# Mutating a minibinder against a winged helix-turn-helix regulator

The target is a winged helix-turn-helix transcriptional regulator from Desulfovibrionaceae. Its binding site combines a loop, nearby strands and helical surfaces rich in arginine.

Target sequence: MPFQVDEYIFDHLAALERMVGRALRSRLDPYDVRPGQIPVLRALQPTRTLSQKELLNTVPVEQPTLANTLRRMSRDGLISSRRRQDDRRTVLYALTEKGLQAHGVASAAQEDLRRVCEHGLTRNDLRYFRKILSQMTQHIEKDLNEPALFLADVVDTPRS

Starting binder, 83 residues with two helices: SRGGFTPEEVKTIESRIKHGKQELRMKQKKLGELRKELKEQQAKLAAGDEEAKENIEMIKEEIAELEKEIEELKEEIEELENL

Every structure and binding outcome here comes from computation, not experiment. All mutations are in the binder, and each mutant is compared with the parent sequence, the best design up to that point.

## F5Y

What does F5Y do in the binder's opening loop? Predicted binding stays about the same. Either aromatic ring rests against target R82, so the added hydroxyl seems to offer little. Binder R16 also stops packing against target P46. The parent keeps F5.

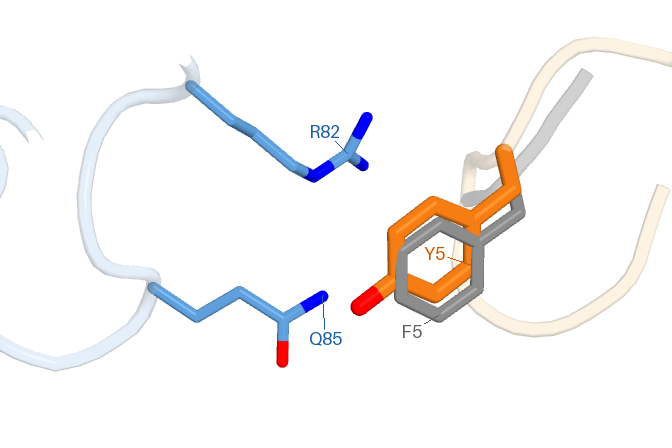
F5Y is shown near target R82 and Q85, with the old side chain gray, the new one orange and target residues blue. Each close-up shows one of several predicted models, with close polar atoms joined by dashes; the description keeps to bonds found in a majority of the models.

## I77V

How does I77V in helix 2 fare? The model sees no real difference, and I77 stays. Both side chains only graze target T47, which probably explains why one carbon fewer matters little.

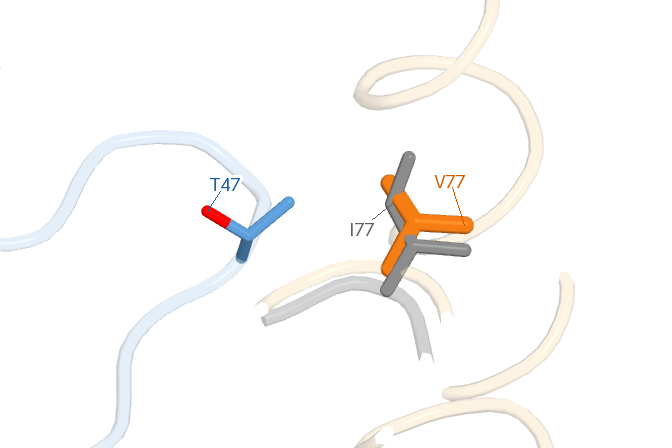
I77V is shown beside target T47.

## H19L

What follows from H19L in helix 1? It is predicted to improve binding, and this mutant becomes the parent sequence. Like histidine, leucine lies against target P46 and L100, but its purely hydrocarbon side chain plausibly suits that nonpolar patch better.

Distant contacts shift too, and may contribute. Binder E37 adds a salt bridge to target R127, and binder E54 packs against and hydrogen-bonds to target Y128. Binder M58 and I59 leave target R123, and M58 also leaves N124.

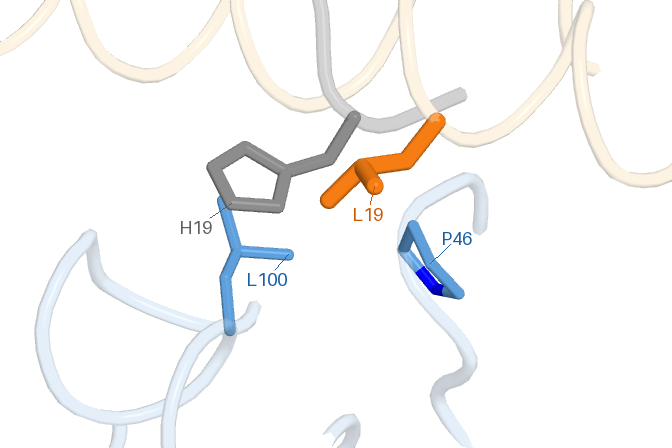
H19L is shown with target P46 and L100.

## K11A, L19M, E37D and E62D

What happens when K11A, L19M, E37D and E62D are combined? The mutant is far less likely to bind, by the model, and is dropped. It has no reliable pose, so only the parent's contacts offer clues. K11 just brushes target E97, while L19 covers the nonpolar patch. E37 pairs with target R123 and R127, and E62 with R127 and R130. Shortening these acids together may strain the pairing, but no mutation can be singled out.

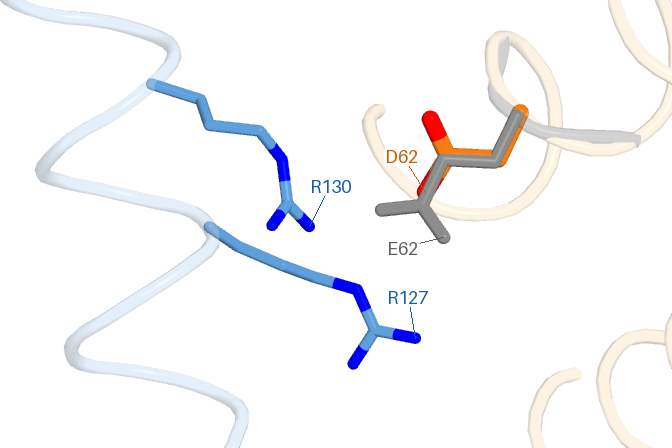
E62D is shown with target R127 and R130, the mutant overlaid on the parent's pose.

## E9S, L19Y, E62W and L73T

And E9S with L19Y, E62W and L73T? These are expected to hurt badly, so the parent stands. The model cannot place the mutant with confidence. It lacks the acids that paired with target R82 (E9) and with R127 and R130 (E62). It also has more polar side chains where leucines met the nonpolar patch and target T47. Any of these could matter.

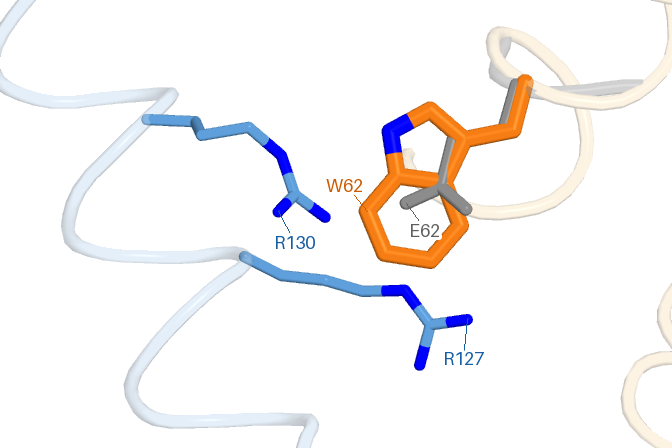
E62W is shown with target R127 and R130, superimposed on the parent's pose.

## R16M, E37Q, E76V and I77G

Where do R16M, E37Q, E76V and I77G lead? They are predicted to impair binding severely, leave no dependable pose and are discarded. In the parent, R16 hydrogen-bonds to target T49 and the backbone of P46 and R48, which methionine's side chain cannot replicate. E37Q and E76V remove charges that paired with target arginines, and glycine may loosen helix 2.

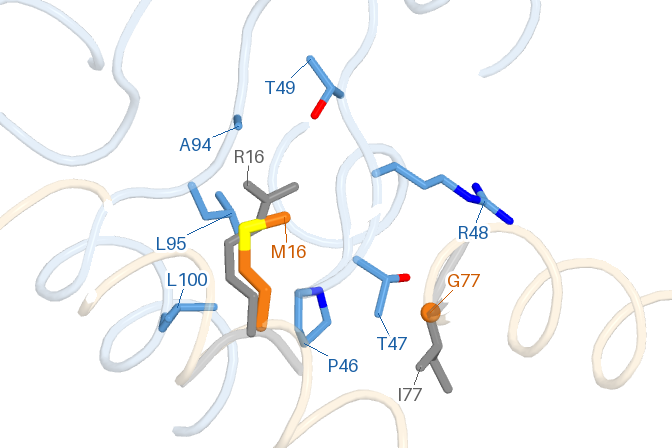
R16M and I77G are overlaid on the parent's pose, with target P46 to T49, A94, L95 and L100.

## K30R

Does K30R in helix 1 make a difference? Predicted binding hardly moves, and K30 remains. Lysine has no steady partner on the target. Arginine brings its positive charge near target R127, a potential repulsion with no evident cost here.

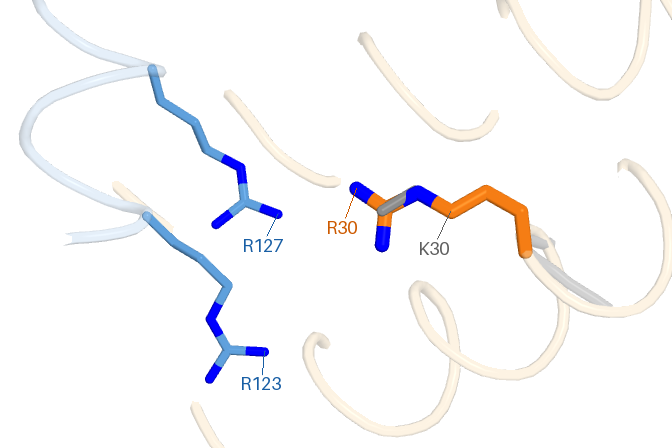
K30R is shown near target R123 and R127.

## E76I

What is the effect of E76I in helix 2? It is expected to hurt binding greatly and is not kept. Isoleucine still sits against target T47 and R48, but loses glutamate's hydrogen bond to T47 and salt bridge with R48. Binder R16 also trades its hydrogen bond to the backbone of target R48 for one to that of T47. Packing alone apparently cannot replace the acid's polar contacts.

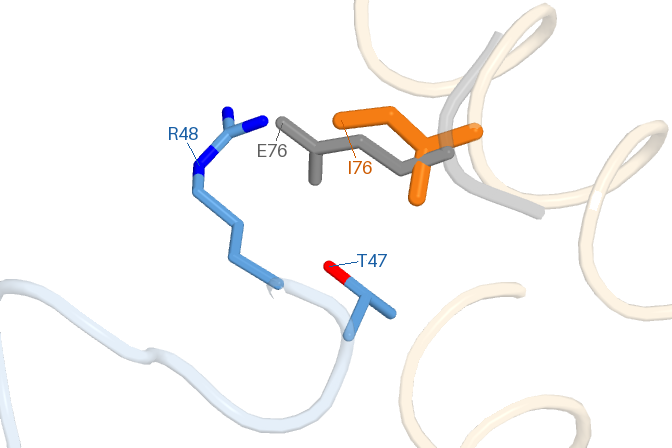
E76I is shown with target T47 and R48.

## E9Q, E54M, N55L and E62D

How do E9Q, E54M, N55L and E62D perform together? By the model, binding becomes much less likely, and the parent is unchanged. No convincing pose emerges. E9Q and E54M remove the acidic partners of target R82 and K131, and E62D shortens another acid. N55 only skimmed target N124 and Y128. Lost charge pairing is a plausible but unproven cause.

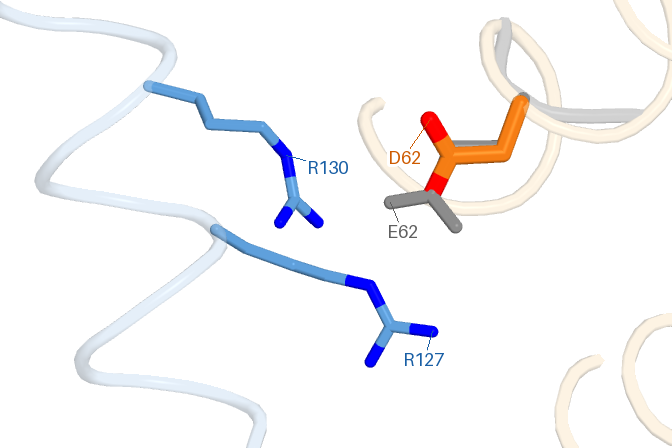
E62D appears with target R127 and R130, this mutant placed on the parent's pose.

## E9Q, T12I, L19H and E37K

What comes of E9Q, T12I, L19H and E37K? The set is predicted to impair binding sharply and is set aside, its pose uncertain. E9Q neutralizes the partner of target R82, T12I alters a residue lying against target T96 and E97, and L19H reverses the earlier gain. E37K puts a positive charge where target R123 and R127 could repel it.

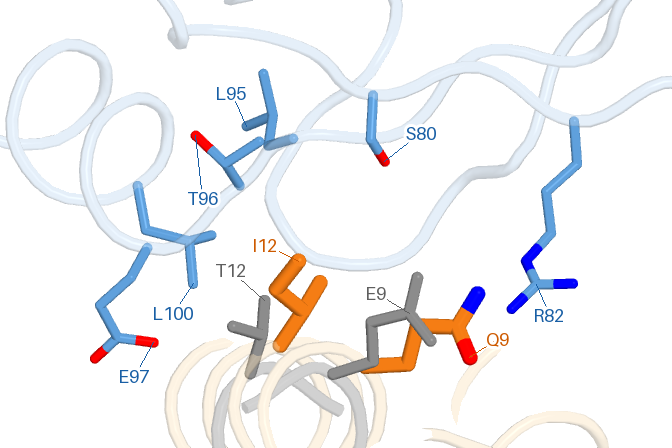
T12I and E9Q are overlaid on the parent's pose, with target S80, R82, L95, T96, E97 and L100.

## E9S, L19V, E37I and E54R

What about E9S, L19V, E37I and E54R? This mutant is far less likely to bind, by the model, and goes no further. Without a trustworthy pose, the reasons are inferred. The acids facing target R82, R123 and R127 are gone, arginine replaces the acid beside target K131, and valine may fall short of the nonpolar patch.

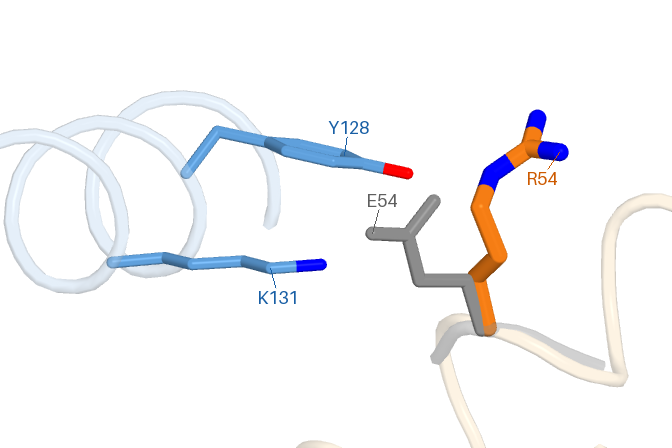
E54R is shown with target Y128 and K131, superimposed on the parent's pose.

## E37S

What does E37S do at its helix 1 position? It is expected to hurt binding, so the parent retains E37. Short, neutral serine makes no lasting contact where glutamate paired with target R123 and R127. Binder E62 picks up a salt bridge to R123 while losing its packing against R127, which apparently does not compensate.

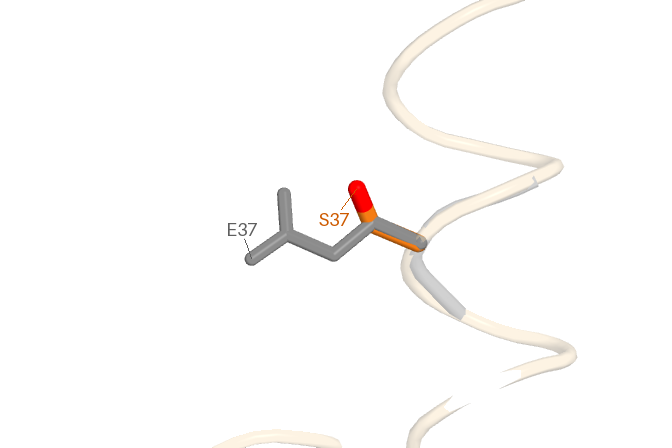
E37S is shown with the parent overlaid on the new pose and no target residue near enough to draw.

## E33L

How does the model respond to E33L in helix 1? Predicted binding is essentially unchanged, and the mutation is not adopted. Neither residue touches the target consistently, so this acid seems dispensable.

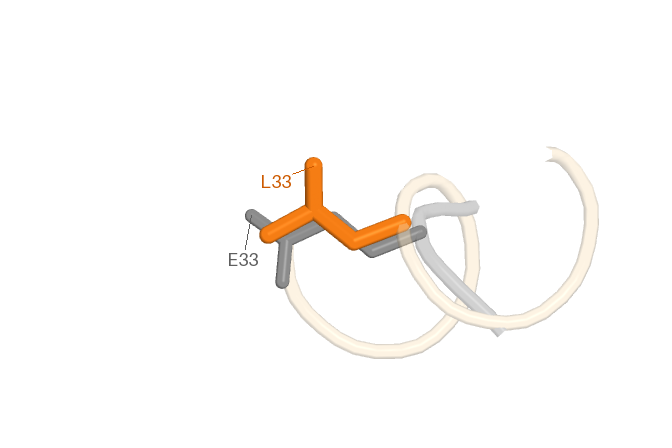
E33L is shown with no target residue in drawing range.

## S15T, E23L, E33L and N55P

What results from S15T, E23L, E33L and N55P? Together they are predicted to improve binding, and all four enter the parent sequence. T15 keeps serine's hydrogen bond to target E97 and, with its extra methyl group, packs against E97 and L100. L23 reaches target Q45, where glutamate had no steady contact. P55 settles against target N124 and Y128, which asparagine only skimmed. L33 still has no partner.

Binder E76 also gains a hydrogen bond to target Q45, while binder E54 loses its hydrogen bond to target Y128. The added packing may explain the gain, but no single mutation can take credit.

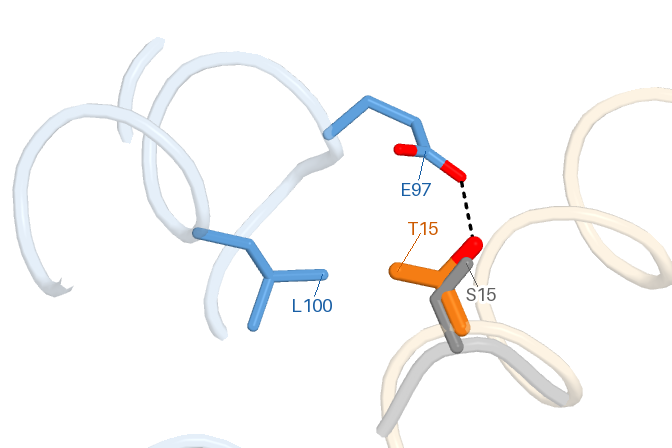
S15T is shown with target E97 and L100.

## R16G, L19M, E37H and P55F

How do R16G, L19M, E37H and P55F fare? They are expected to hurt binding heavily and are rejected. The model finds no secure placement. Glycine removes R16's side-chain hydrogen bonds to the target loop and its packing against P46 and L100, while histidine removes E37's negative charge. Methionine and bulky phenylalanine may also disturb the packing made by L19 and P55.

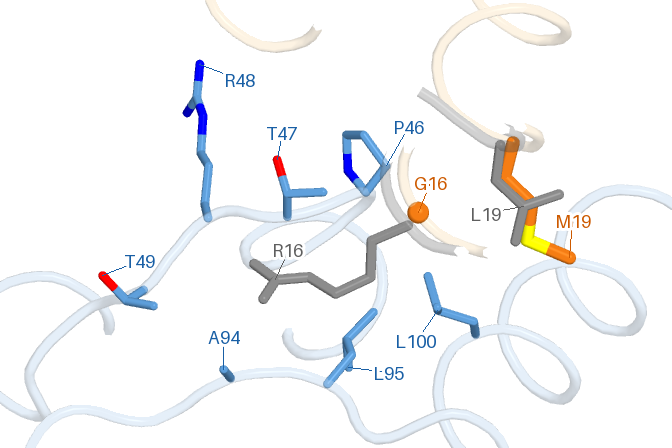
R16G and L19M are shown with target P46 to T49, A94, L95 and L100.

## E37D

What does E37D do on its own? Predicted binding is about level, and the parent keeps E37. The shorter aspartate holds the salt bridge with target R127 and packs against R123 instead of pairing with it. Binder F5 loses contact with target R82. Set beside E37S, this suggests that charge matters more here than length.

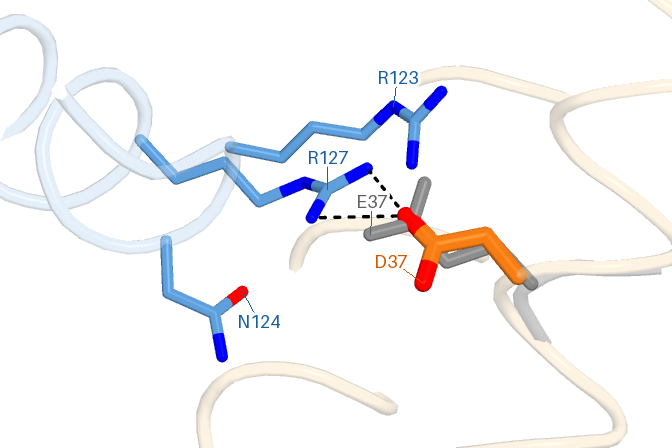
E37D is shown with target R123, N124 and R127.

## E37W, E54W, P55H and L80S

What happens with E37W, E54W, P55H and L80S? The model makes binding far less likely, offers no credible pose, and the parent stands. Large, neutral tryptophans replace the acids facing target R123, R127 and K131. P55H changes the residue against target N124 and Y128, and L80S shrinks one against T47. Their effects cannot be separated.

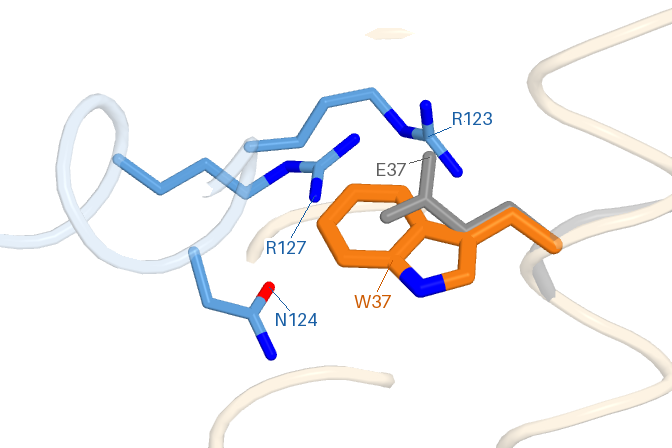
E37W is shown with target R123, N124 and R127, overlaid on the parent's pose.

## What this target wants from a binder

The best design carries S15T, H19L, E23L, E33L and N55P. Its interface is modelled with confidence, and it is predicted to bind far better than the starting binder.

Final sequence: SRGGFTPEEVKTIETRIKLGKQLLRMKQKKLGLLRKELKEQQAKLAAGDEEAKEPIEMIKEEIAELEKEIEELKEEIEELENL

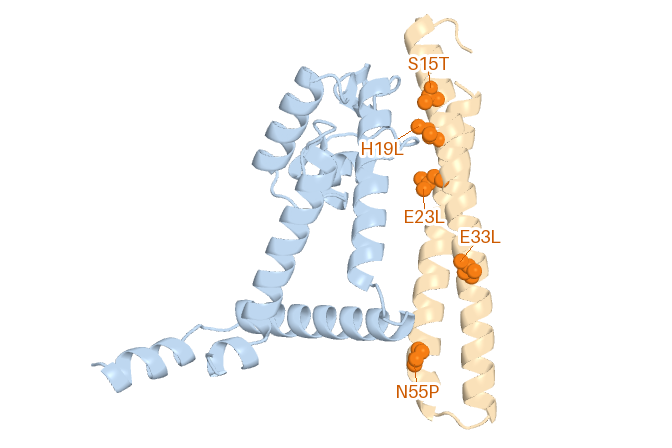
The whole final complex shows the target in pale blue, the binder in pale orange and the mutated side chains as orange spheres.

The predictions favor acids facing the target's basic residues. The clearest cases are binder E76, at target R48 and hydrogen-bonded to Q45 and T47, and glutamate or aspartate at position 37, facing target R123 and R127. Binder E9, E54 and E62 pair with target R82, K131 and R127/R130 respectively, and binder R16 hydrogen-bonds to the target loop, though none of these is tested alone.

The model prefers leucine to histidine at binder position 19, against target P46 and L100, and favors T15, L23 and P55 as part of a group. Binder M58 and I59 add packing at target R127, as L73 and L80 do at T47. Positions 5, 30, 33 and 77 tolerate the single mutations tried. The predictions argue against removing the acid at 37 or 76, and against replacing several charge-paired interface residues at once.